Nanobody substitutions against Invasion associated locus B

An aspartate lay on a strand of the target, Invasion associated locus B, two positions from an arginine, placing opposite charges side by side in the site covered by a nanobody. Every structure and every effect on binding described here was computed, and none was measured in an experiment.

Target sequence: MSESLMRTRLLTLAAAIAIATMTAAQAQKPAVQQPATSAATLPNGASSVNETFGDWTVDCRIIERRKQCLLSQAQGNKETGRRVYAIELNPPAGGKTEGTILMPFGLNLDAGAVLKLDDKDLGKGLRFSTCVPQGCLLPVSFPAAATDAMRKGKKLVVASLNLSNGEAVTFNVSLNGFGPALARTGELAK

Starting nanobody: EVQLVESGGGVVQPGRSLRLSCAASGFTFSKYGMHWVRQAPGKGLEWIGNIEFKGSKDYNPSLKSLVTISRDDSTNTLYLQMNSLRAEDTAIYYCARDWSFIFPIVYWGKGTLVTVSS

Computed backbone of the complex, before any changes:
């Protein structure tokens, strides 16, 4: 694993360009971020917050004056001890809650996945986008109506097909604590 | 506030063993994967290994025979056991916590110094 262990600091700088364009490797404007007008904050001036609601976790941090929050749940395979399934959601914005579902390798990717909320279909289904070393990714975008229904539900099932034998492979997402966690994530992200 | 505090560093003679600890607070430890990383003087970061929240472990192949990672979820503590220490194992040792499965290593401890010398 060669992932960078850097604490990333993003500096937003709007500087006048004068000259030295031939210092190509030093095209100076490192920061493309909008100017910080006020510091992003978390409760009690903290630089990070981690809160658990049932089976869901809200995790927020401040880096380079920007706030990042994530609402998540993960499940592992007891036999291997590895993370096999996960769902990570961004804070609600623009009437939607977007994120990514992680599924194991070995699936019929062309067949995609379907979502069921308490045994009822939730939309048209999902398409895999790509695979990473941890598994294969399903982008998801829940409209408010879907998240409203999920706040009242018990279980969200993500079902796909094993490539070699065609049997169902399911991720059973517990919705225990989802409503409070989603609300808190939106609140912290403001 | 998420906090990670390493301890157990110090001066140790070559050939000996040393166990490092990382105390975690401010989050539900049992729900996250954890890593050990080190940085020798004047060198870049070197990943030692990880332990997933359900206990699966992966190690840097060059260090696999020398180290063992373990965790105790009841005490929120991550451990690194190092054996047969050599002068080149002199480094600052950090523990780190995952954040997301796309960009996993974000939260870092302050590190503990291990010096292997006669």
């Amino acid at each position: 694993m060669s992932e960078s262990l850097m604490r990333t600091r993003l500096l937003t700088l709007a500087a006048a360009i004068a000259i030295a364009t031939m210092t190509a490797a030093q095209a100076q404007k490192p920061a493309v971020q909008q100017p910080a007008t006020s510091a992003a904050t978390l409760p009690n001036g903290a630089s990070s917050v981690n809160e658990t609601f049932g089976d869901w976790t809200v995790d927020c941090r401040i880096i380079e004056r920007r706030k990042q929050c994530l609402l998540s749940q993960a499940q592992g395979n007891k036999e291997t001890g590895r993370r096999v399934y996960a769902i990570e959601l961004n804070p609600p914005a623009g009437g939607k809650t977007e994120g990514t579902i992680l599924m194991p390798f070995g699936l019929n990717l062309d067949a995609g996945a379907v979502l069921k909320l308490d045994d009822k279909d939730l939309g048209k289904g999902l398409r895999f986008s790509t695979c990473v070393p941890q598994g294969c990714l399903l982008p998801v975008s829940f409209p408010a109506a879907a998240t409203d229904a999920m706040r009242k539900g018990k279980k969200l099932v993500v079902a796909s097909l094993n490539l070699s034998n065609g049997e169902a492979v399911t991720f059973n997402v517990s919705l225990n604590g989802f409503g409070p966690a989603l609300a808190r994530t939106g609140e912290l992200a403001k | 506030e998420v906090q990670l505090v390493e301890s157990g560093g110090g001066v140790v003679q070559p050939g000996r063993s040393l166990r490092l600890s990382c105390a975690a607070s401010g989050f539900t430890f049992s729900k996250y994967g954890m890593h050990w990383v080190r940085q020798a003087p004047g060198k870049g970061l070197e990943w030692i290994g990880n332990i997933e929240f359900k206990g699966s472990k992966d190690y840097n192949p060059s260090l696999k025979s020398l180290v063992t990672i373990s965790r105790d979820d009841s005490t929120n503590t991550l451990y690194l056991q190092m054996n047969s220490l050599r002068a080149e194992d002199t480094a600052i040792y950090y523990c780190a916590r995952d954040w997301s499965f796309i960009f996993p290593i974000v939260y870092w401890g302050k590190g503990t110094l291990v010096t292997v010398s006669s």

Residues are numbered sequentially along each chain, not by an antibody scheme. In the starting model, CDR3 covered that pair, target D59 and R61, while CDR1 lay against target N50 and CDR2 reached target G81 and R82.

R97M was worth a look, because it severely impaired predicted binding. In CDR3, R97 had formed a salt bridge with target D59, which neutral methionine cannot do. The mutant could not be placed reliably on the target, so the lost charge pair was only an inferred cause. R97 stayed.

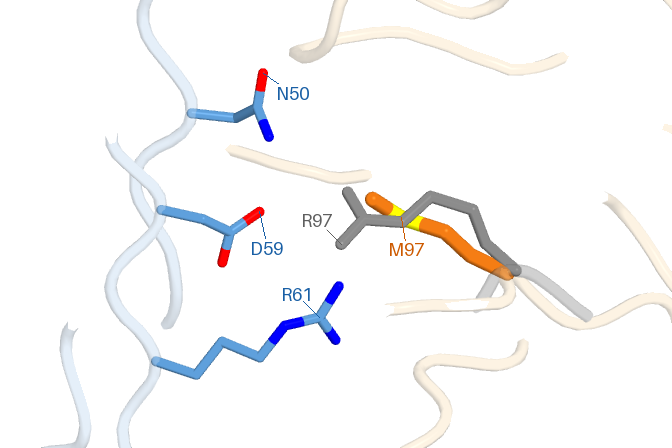
R97M is shown near target N50, D59 and R61, with the old side chain gray, the new one orange and target residues blue. Here and below, any dashes link polar atoms that lie close in one sampled model; only those that persist from model to model count as bonds in the text.

The predicted affinity of the I102L mutant, set against the starting nanobody, came out ahead. Isoleucine at this CDR3 position had made no lasting contact, whereas leucine rested against target L137. Moving the branch point away from the backbone probably let the two hydrophobic side chains meet. This mutant became the working design.

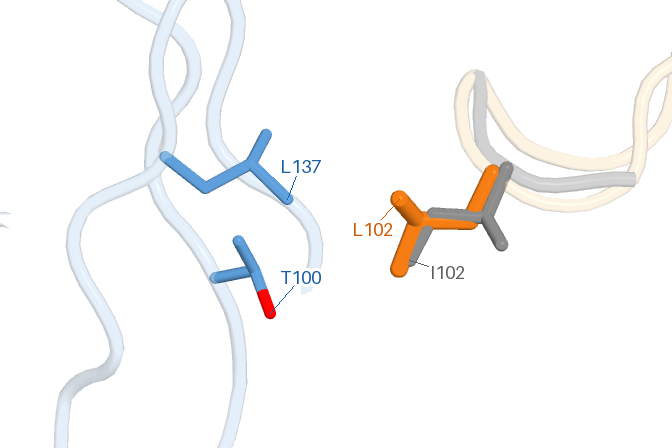
I102L is shown with target T100 and L137.

The model suggested that Y32N + K54S + W99S + I105Y left affinity far lower than before. In CDR1, Y32 had hydrogen-bonded to target N50 and touched T57, and in CDR2, K54 had leaned on target G81. In CDR3, W99 had covered target D59 to R61 and Q68 to L70, while I105 had no regular partner. No dependable pose emerged. Removing two engaged aromatic rings was a plausible cause, but no substitution could be blamed alone, and all were dropped.

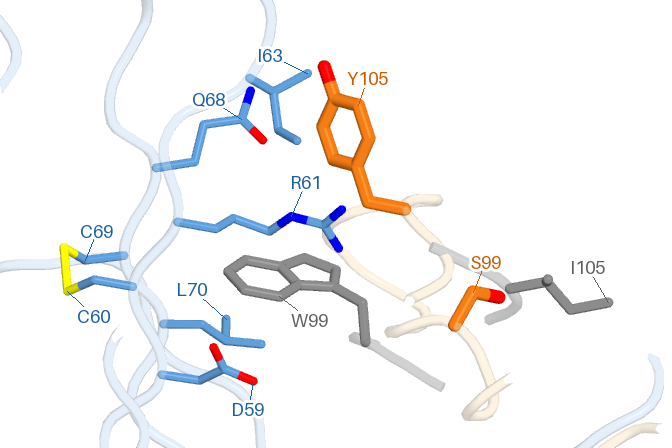
W99S + I105Y is shown with target residues including D59, R61, Q68 and L70.

The F103Y mutant was set against the working design, and its computed binding was indistinguishable. Although the pose shifted, neither ring at this CDR3 position held a contact with the target, so the added hydroxyl apparently had nothing to engage. F103 was retained.

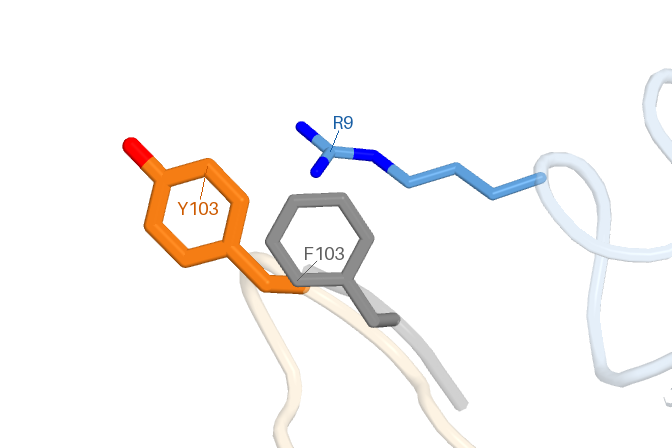
F103Y is shown with target R9, the old binder laid onto the new pose.

For F53L + S100R + P104S + I105V, the predicted consequence was much weaker binding. In CDR2, F53 had lain across target A74, Q75 and R83. In CDR3, S100 had hydrogen-bonded to target E88, while P104 and I105 had no stable contacts. The mutant's placement was too uncertain to interpret. A lost ring, a crowding arginine or a loop loosened without its proline could each have contributed. The set was discarded.

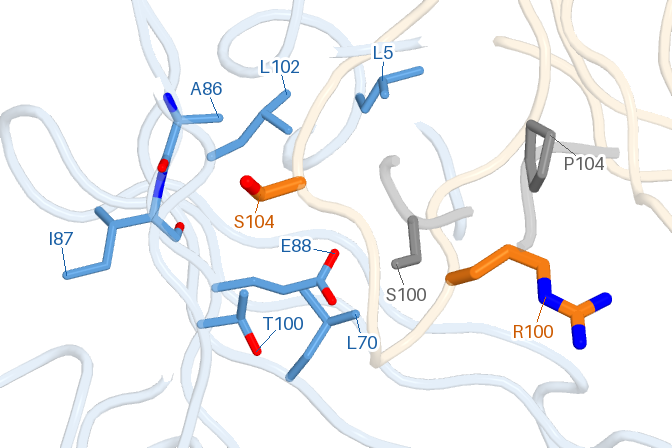
S100R + P104S is shown with target residues including L70, A86 and E88.

Honestly, the F103S mutant looked like a wash in the prediction. Serine, like phenylalanine, found no consistent partner on the target. That the whole ring could go suggested it had added little to the interface. The working design was unchanged.

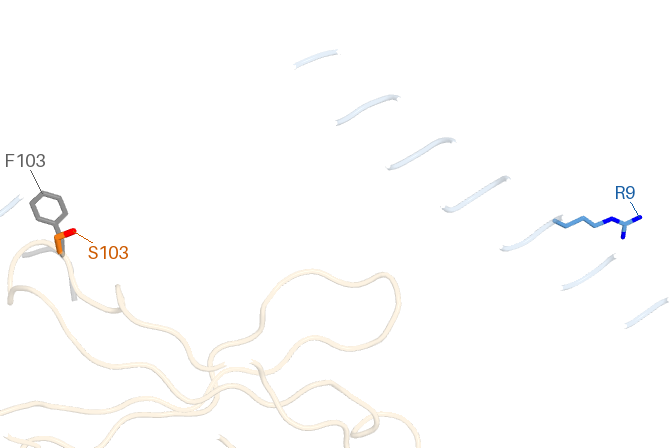
F103S is shown with target R9.

F103R merited a look, because it did not appreciably move predicted binding. Arginine only grazed target Q68, where phenylalanine had held no contact. Elsewhere, binder E52 gained contacts with target R82 and the R83 backbone, and binder Y107 hydrogen-bonded to target D59. The contacts did not explain why these gains brought no benefit. Arginine was not kept.

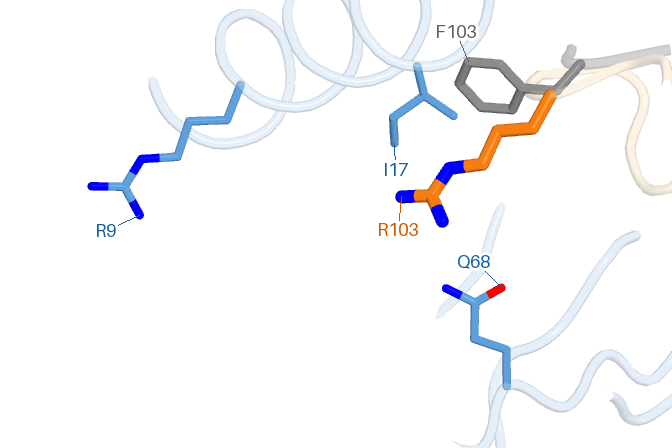
F103R is shown with target R9, I17 and Q68.

The modelled affinity of the R97H mutant came out behind that of the working design. The salt bridge to target D59 gave way to a hydrogen bond and packing with target R61. The pose moved, and binder E1 lost its hold on target S47, although binder T28 gained a hydrogen bond to target N50, as did binder Y32 and W99 to target D59. Histidine is short and mostly neutral, so this result and R97M both pointed to a need for a positive charge reaching the aspartate. R97 again stayed.

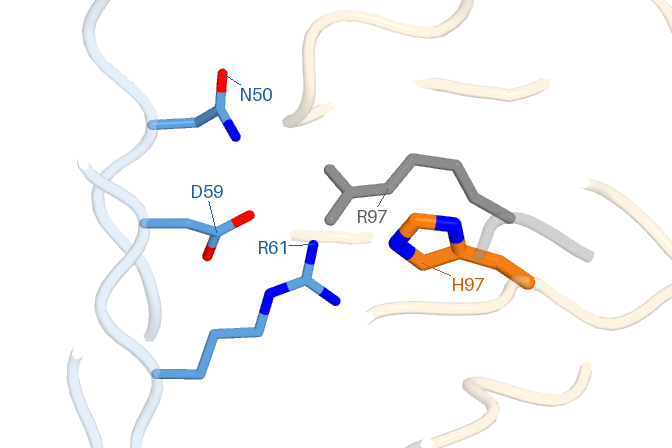
R97H is shown with target N50, D59 and R61.

The model suggested that F103I left affinity about where it was. Neither side chain engaged the target steadily. The backbone of binder F101 gained a hydrogen bond to target Q134 while binder S100 lost its bond to target E88, possibly an even trade. The substitution was not carried forward.

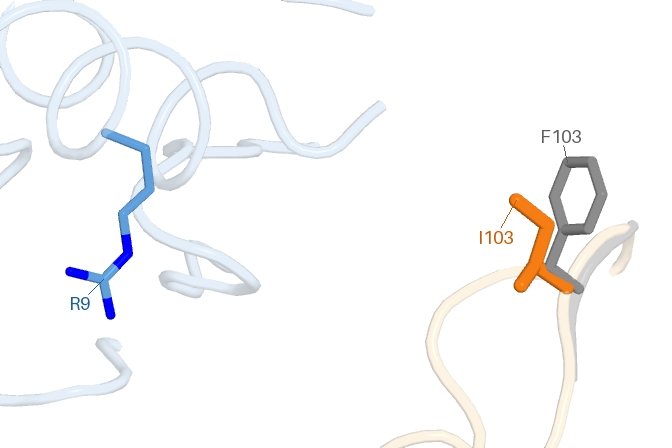
F103I is shown with target R9.

When the K54A mutant was compared with the working design, its predicted binding was superior. Lysine in CDR2 had touched only target G81. In a shifted pose, alanine touched both G76 and G81, and binder F53 also reached target G76. Glycines leave the backbone exposed, and a methyl group probably fitted that surface more closely than a long, charged chain. K54A joined I102L in the working design.

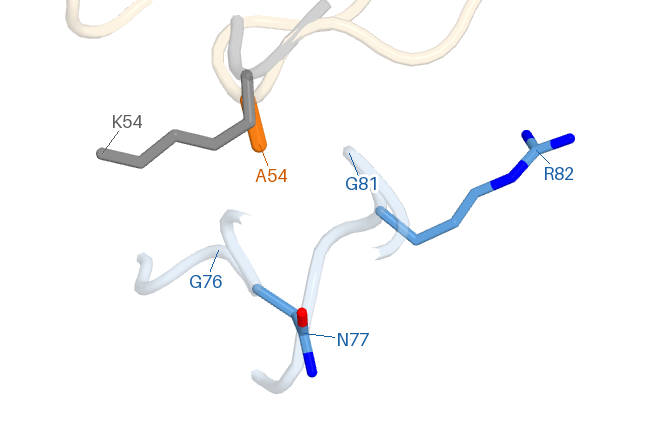
K54A is shown with target G76, N77, G81 and R82.

For F27L, the computed consequence was weaker binding. Both side chains at this CDR1 position sat against target N50, and the mutant even added contacts from binder Y32 to target N50 and binder Y107 to target D59. The contacts therefore did not explain the loss, though a flat ring may have suited the asparagine's amide better. F27 was kept.

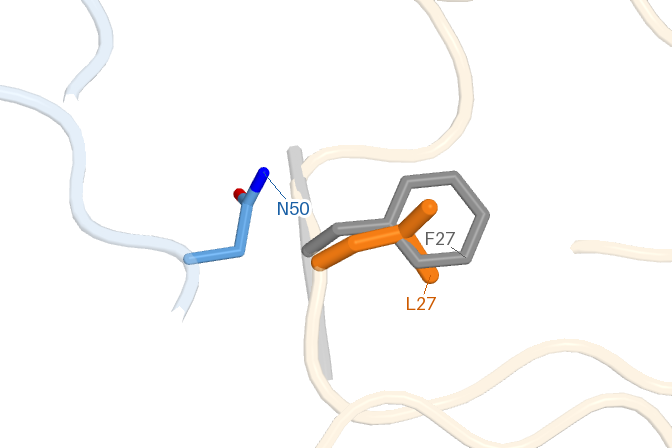
F27L is shown with target N50.

Honestly, the K31R + S56G + W99F + F101A mutant looked like an improvement in the model. In CDR1, K31 had merely brushed the target, but arginine hydrogen-bonded to target T57 and the backbones of G54 and W56, and lay against D55. Its guanidinium group offered several donors for that polar patch. In CDR2, G56 gave up serine's packing and its bond to target R82 but kept the backbone hydrogen bond with target G81.

In CDR3, F99 still covered target D59, R61, Q68 and L70. A101 lost the ring's contacts, including target L102 and L137, and touched target R83 while keeping its backbone bonds to target E88 and Q134. As the pose shifted, hydrogen bonds formed from the binder K57 backbone to target R82 and from binder Y107 to target D59. R31 was an attractive explanation, but its effect was not isolated. All four substitutions were carried forward.

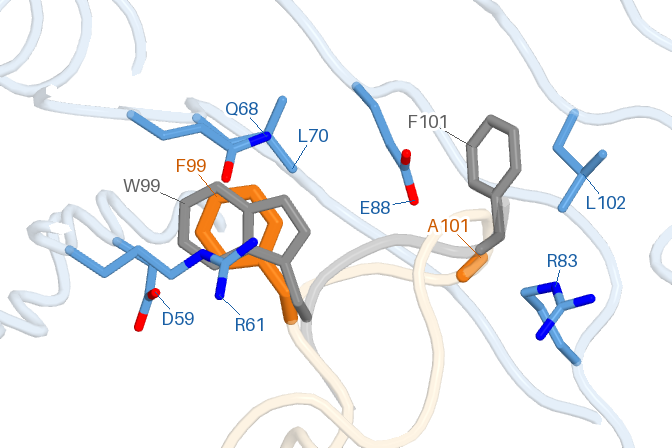
W99F + F101A is shown with target D59, R61, Q68, L70, R83, E88 and L102.

S100L was worth a look, because it greatly weakened predicted binding. Serine's hydrogen bond to target E88 was replaced by leucine's contact with target L70. In the altered pose, binder F103 settled on target R61 and L70, while binder F99 lost target D59, R61 and Q68. Since F103I had shed the same hydrogen bond harmlessly, displacement of F99 by the added bulk seemed the likelier cause. S100 stayed.

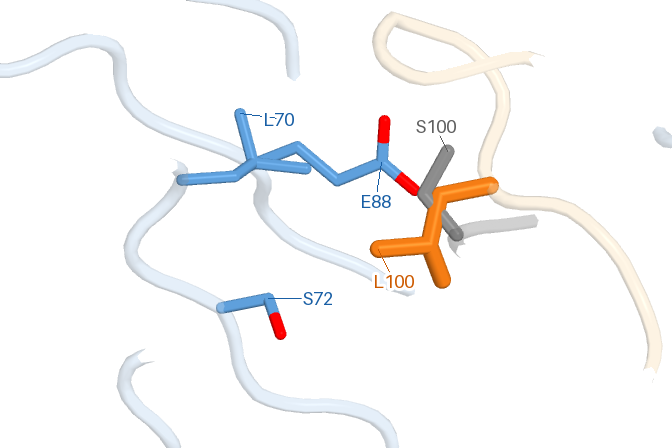
S100L is shown with target L70, S72 and E88.

The predicted affinity of the L102F + F103I + I105F + V106A mutant came out ahead of the working design's. Within CDR3, binder L102 had touched target T100 and L137, whereas F102 spanned target L102 and L137, a hydrophobic pair suited to a ring. I103 just skimmed target R61 and Q68, position 105 remained unengaged, and A106 exchanged valine's packing on target R61 for a backbone hydrogen bond. Binder F99 added target C69, binder A101 moved from target R83 to L102 and Q134, and binder S100 lost its bond to target E88. Better hydrophobic packing was plausible, but the credit belonged to the set, which was adopted whole.

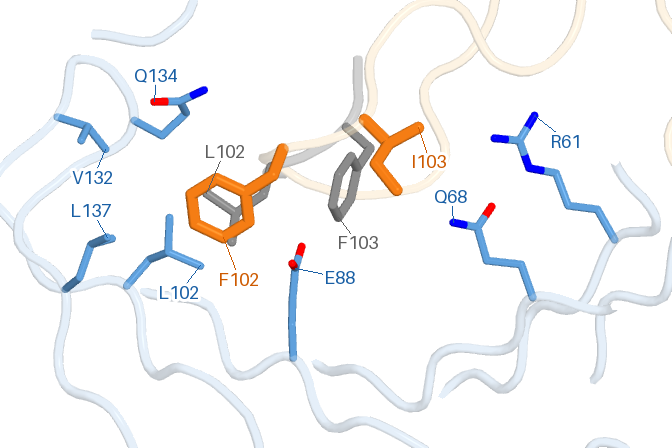
L102F + F103I is shown with target residues including R61, Q68, L102 and L137, the old binder laid onto the new pose.

The model suggested that F99R left affinity lower than before. Phenylalanine had covered target D59, R61, Q68, C69 and L70. Arginine hydrogen-bonded to the target Q68 backbone and still touched target R61, but brought like charges together. The pose shifted, with binder F102 reaching target E88 and binder A101 losing target L102 and Q134. Repulsion and lost ring packing probably outweighed the gains, and F99 was kept.

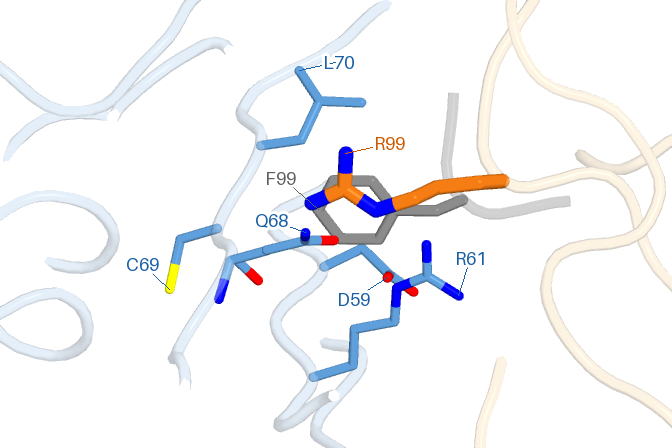
F99R is shown with target D59, R61, Q68, C69 and L70.

The best design overall carried K31R + K54A + S56G + W99F + F101A + I102F + F103I + I105F + V106A. It was predicted to bind far better than the starting nanobody, with a confidently modelled interface.

Final sequence: EVQLVESGGGVVQPGRSLRLSCAASGFTFSRYGMHWVRQAPGKGLEWIGNIEFAGGKDYNPSLKSLVTISRDDSTNTLYLQMNSLRAEDTAIYYCARDFSAFIPFAYWGKGTLVTVSS

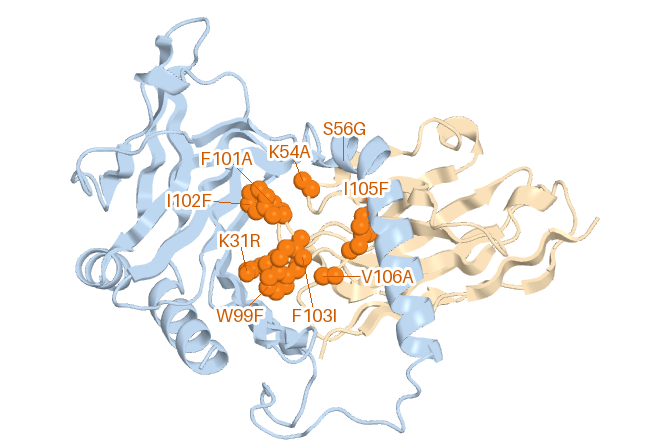
The whole final complex is shown with the target pale blue, the binder pale orange and side chains that differ from the start as orange spheres.

The predictions favored a binder with arginine at 97 to pair with target D59, an aromatic ring at 99 over target R61, Q68 and L70, and leucine or phenylalanine at 102 reaching target L137. They preferred phenylalanine at binder position 27 beside target N50, a small side chain at 54 against target G76 and G81, and a small one at 100. Binder R31, G56, A101 and A106 supplied hydrogen bonds, though each was favored only as part of a group, while position 103 tolerated varied chemistry. The changes to avoid were removing the charge at 97, adding a positive charge at 99, placing bulk at 100 and trading the ring at 27 for leucine.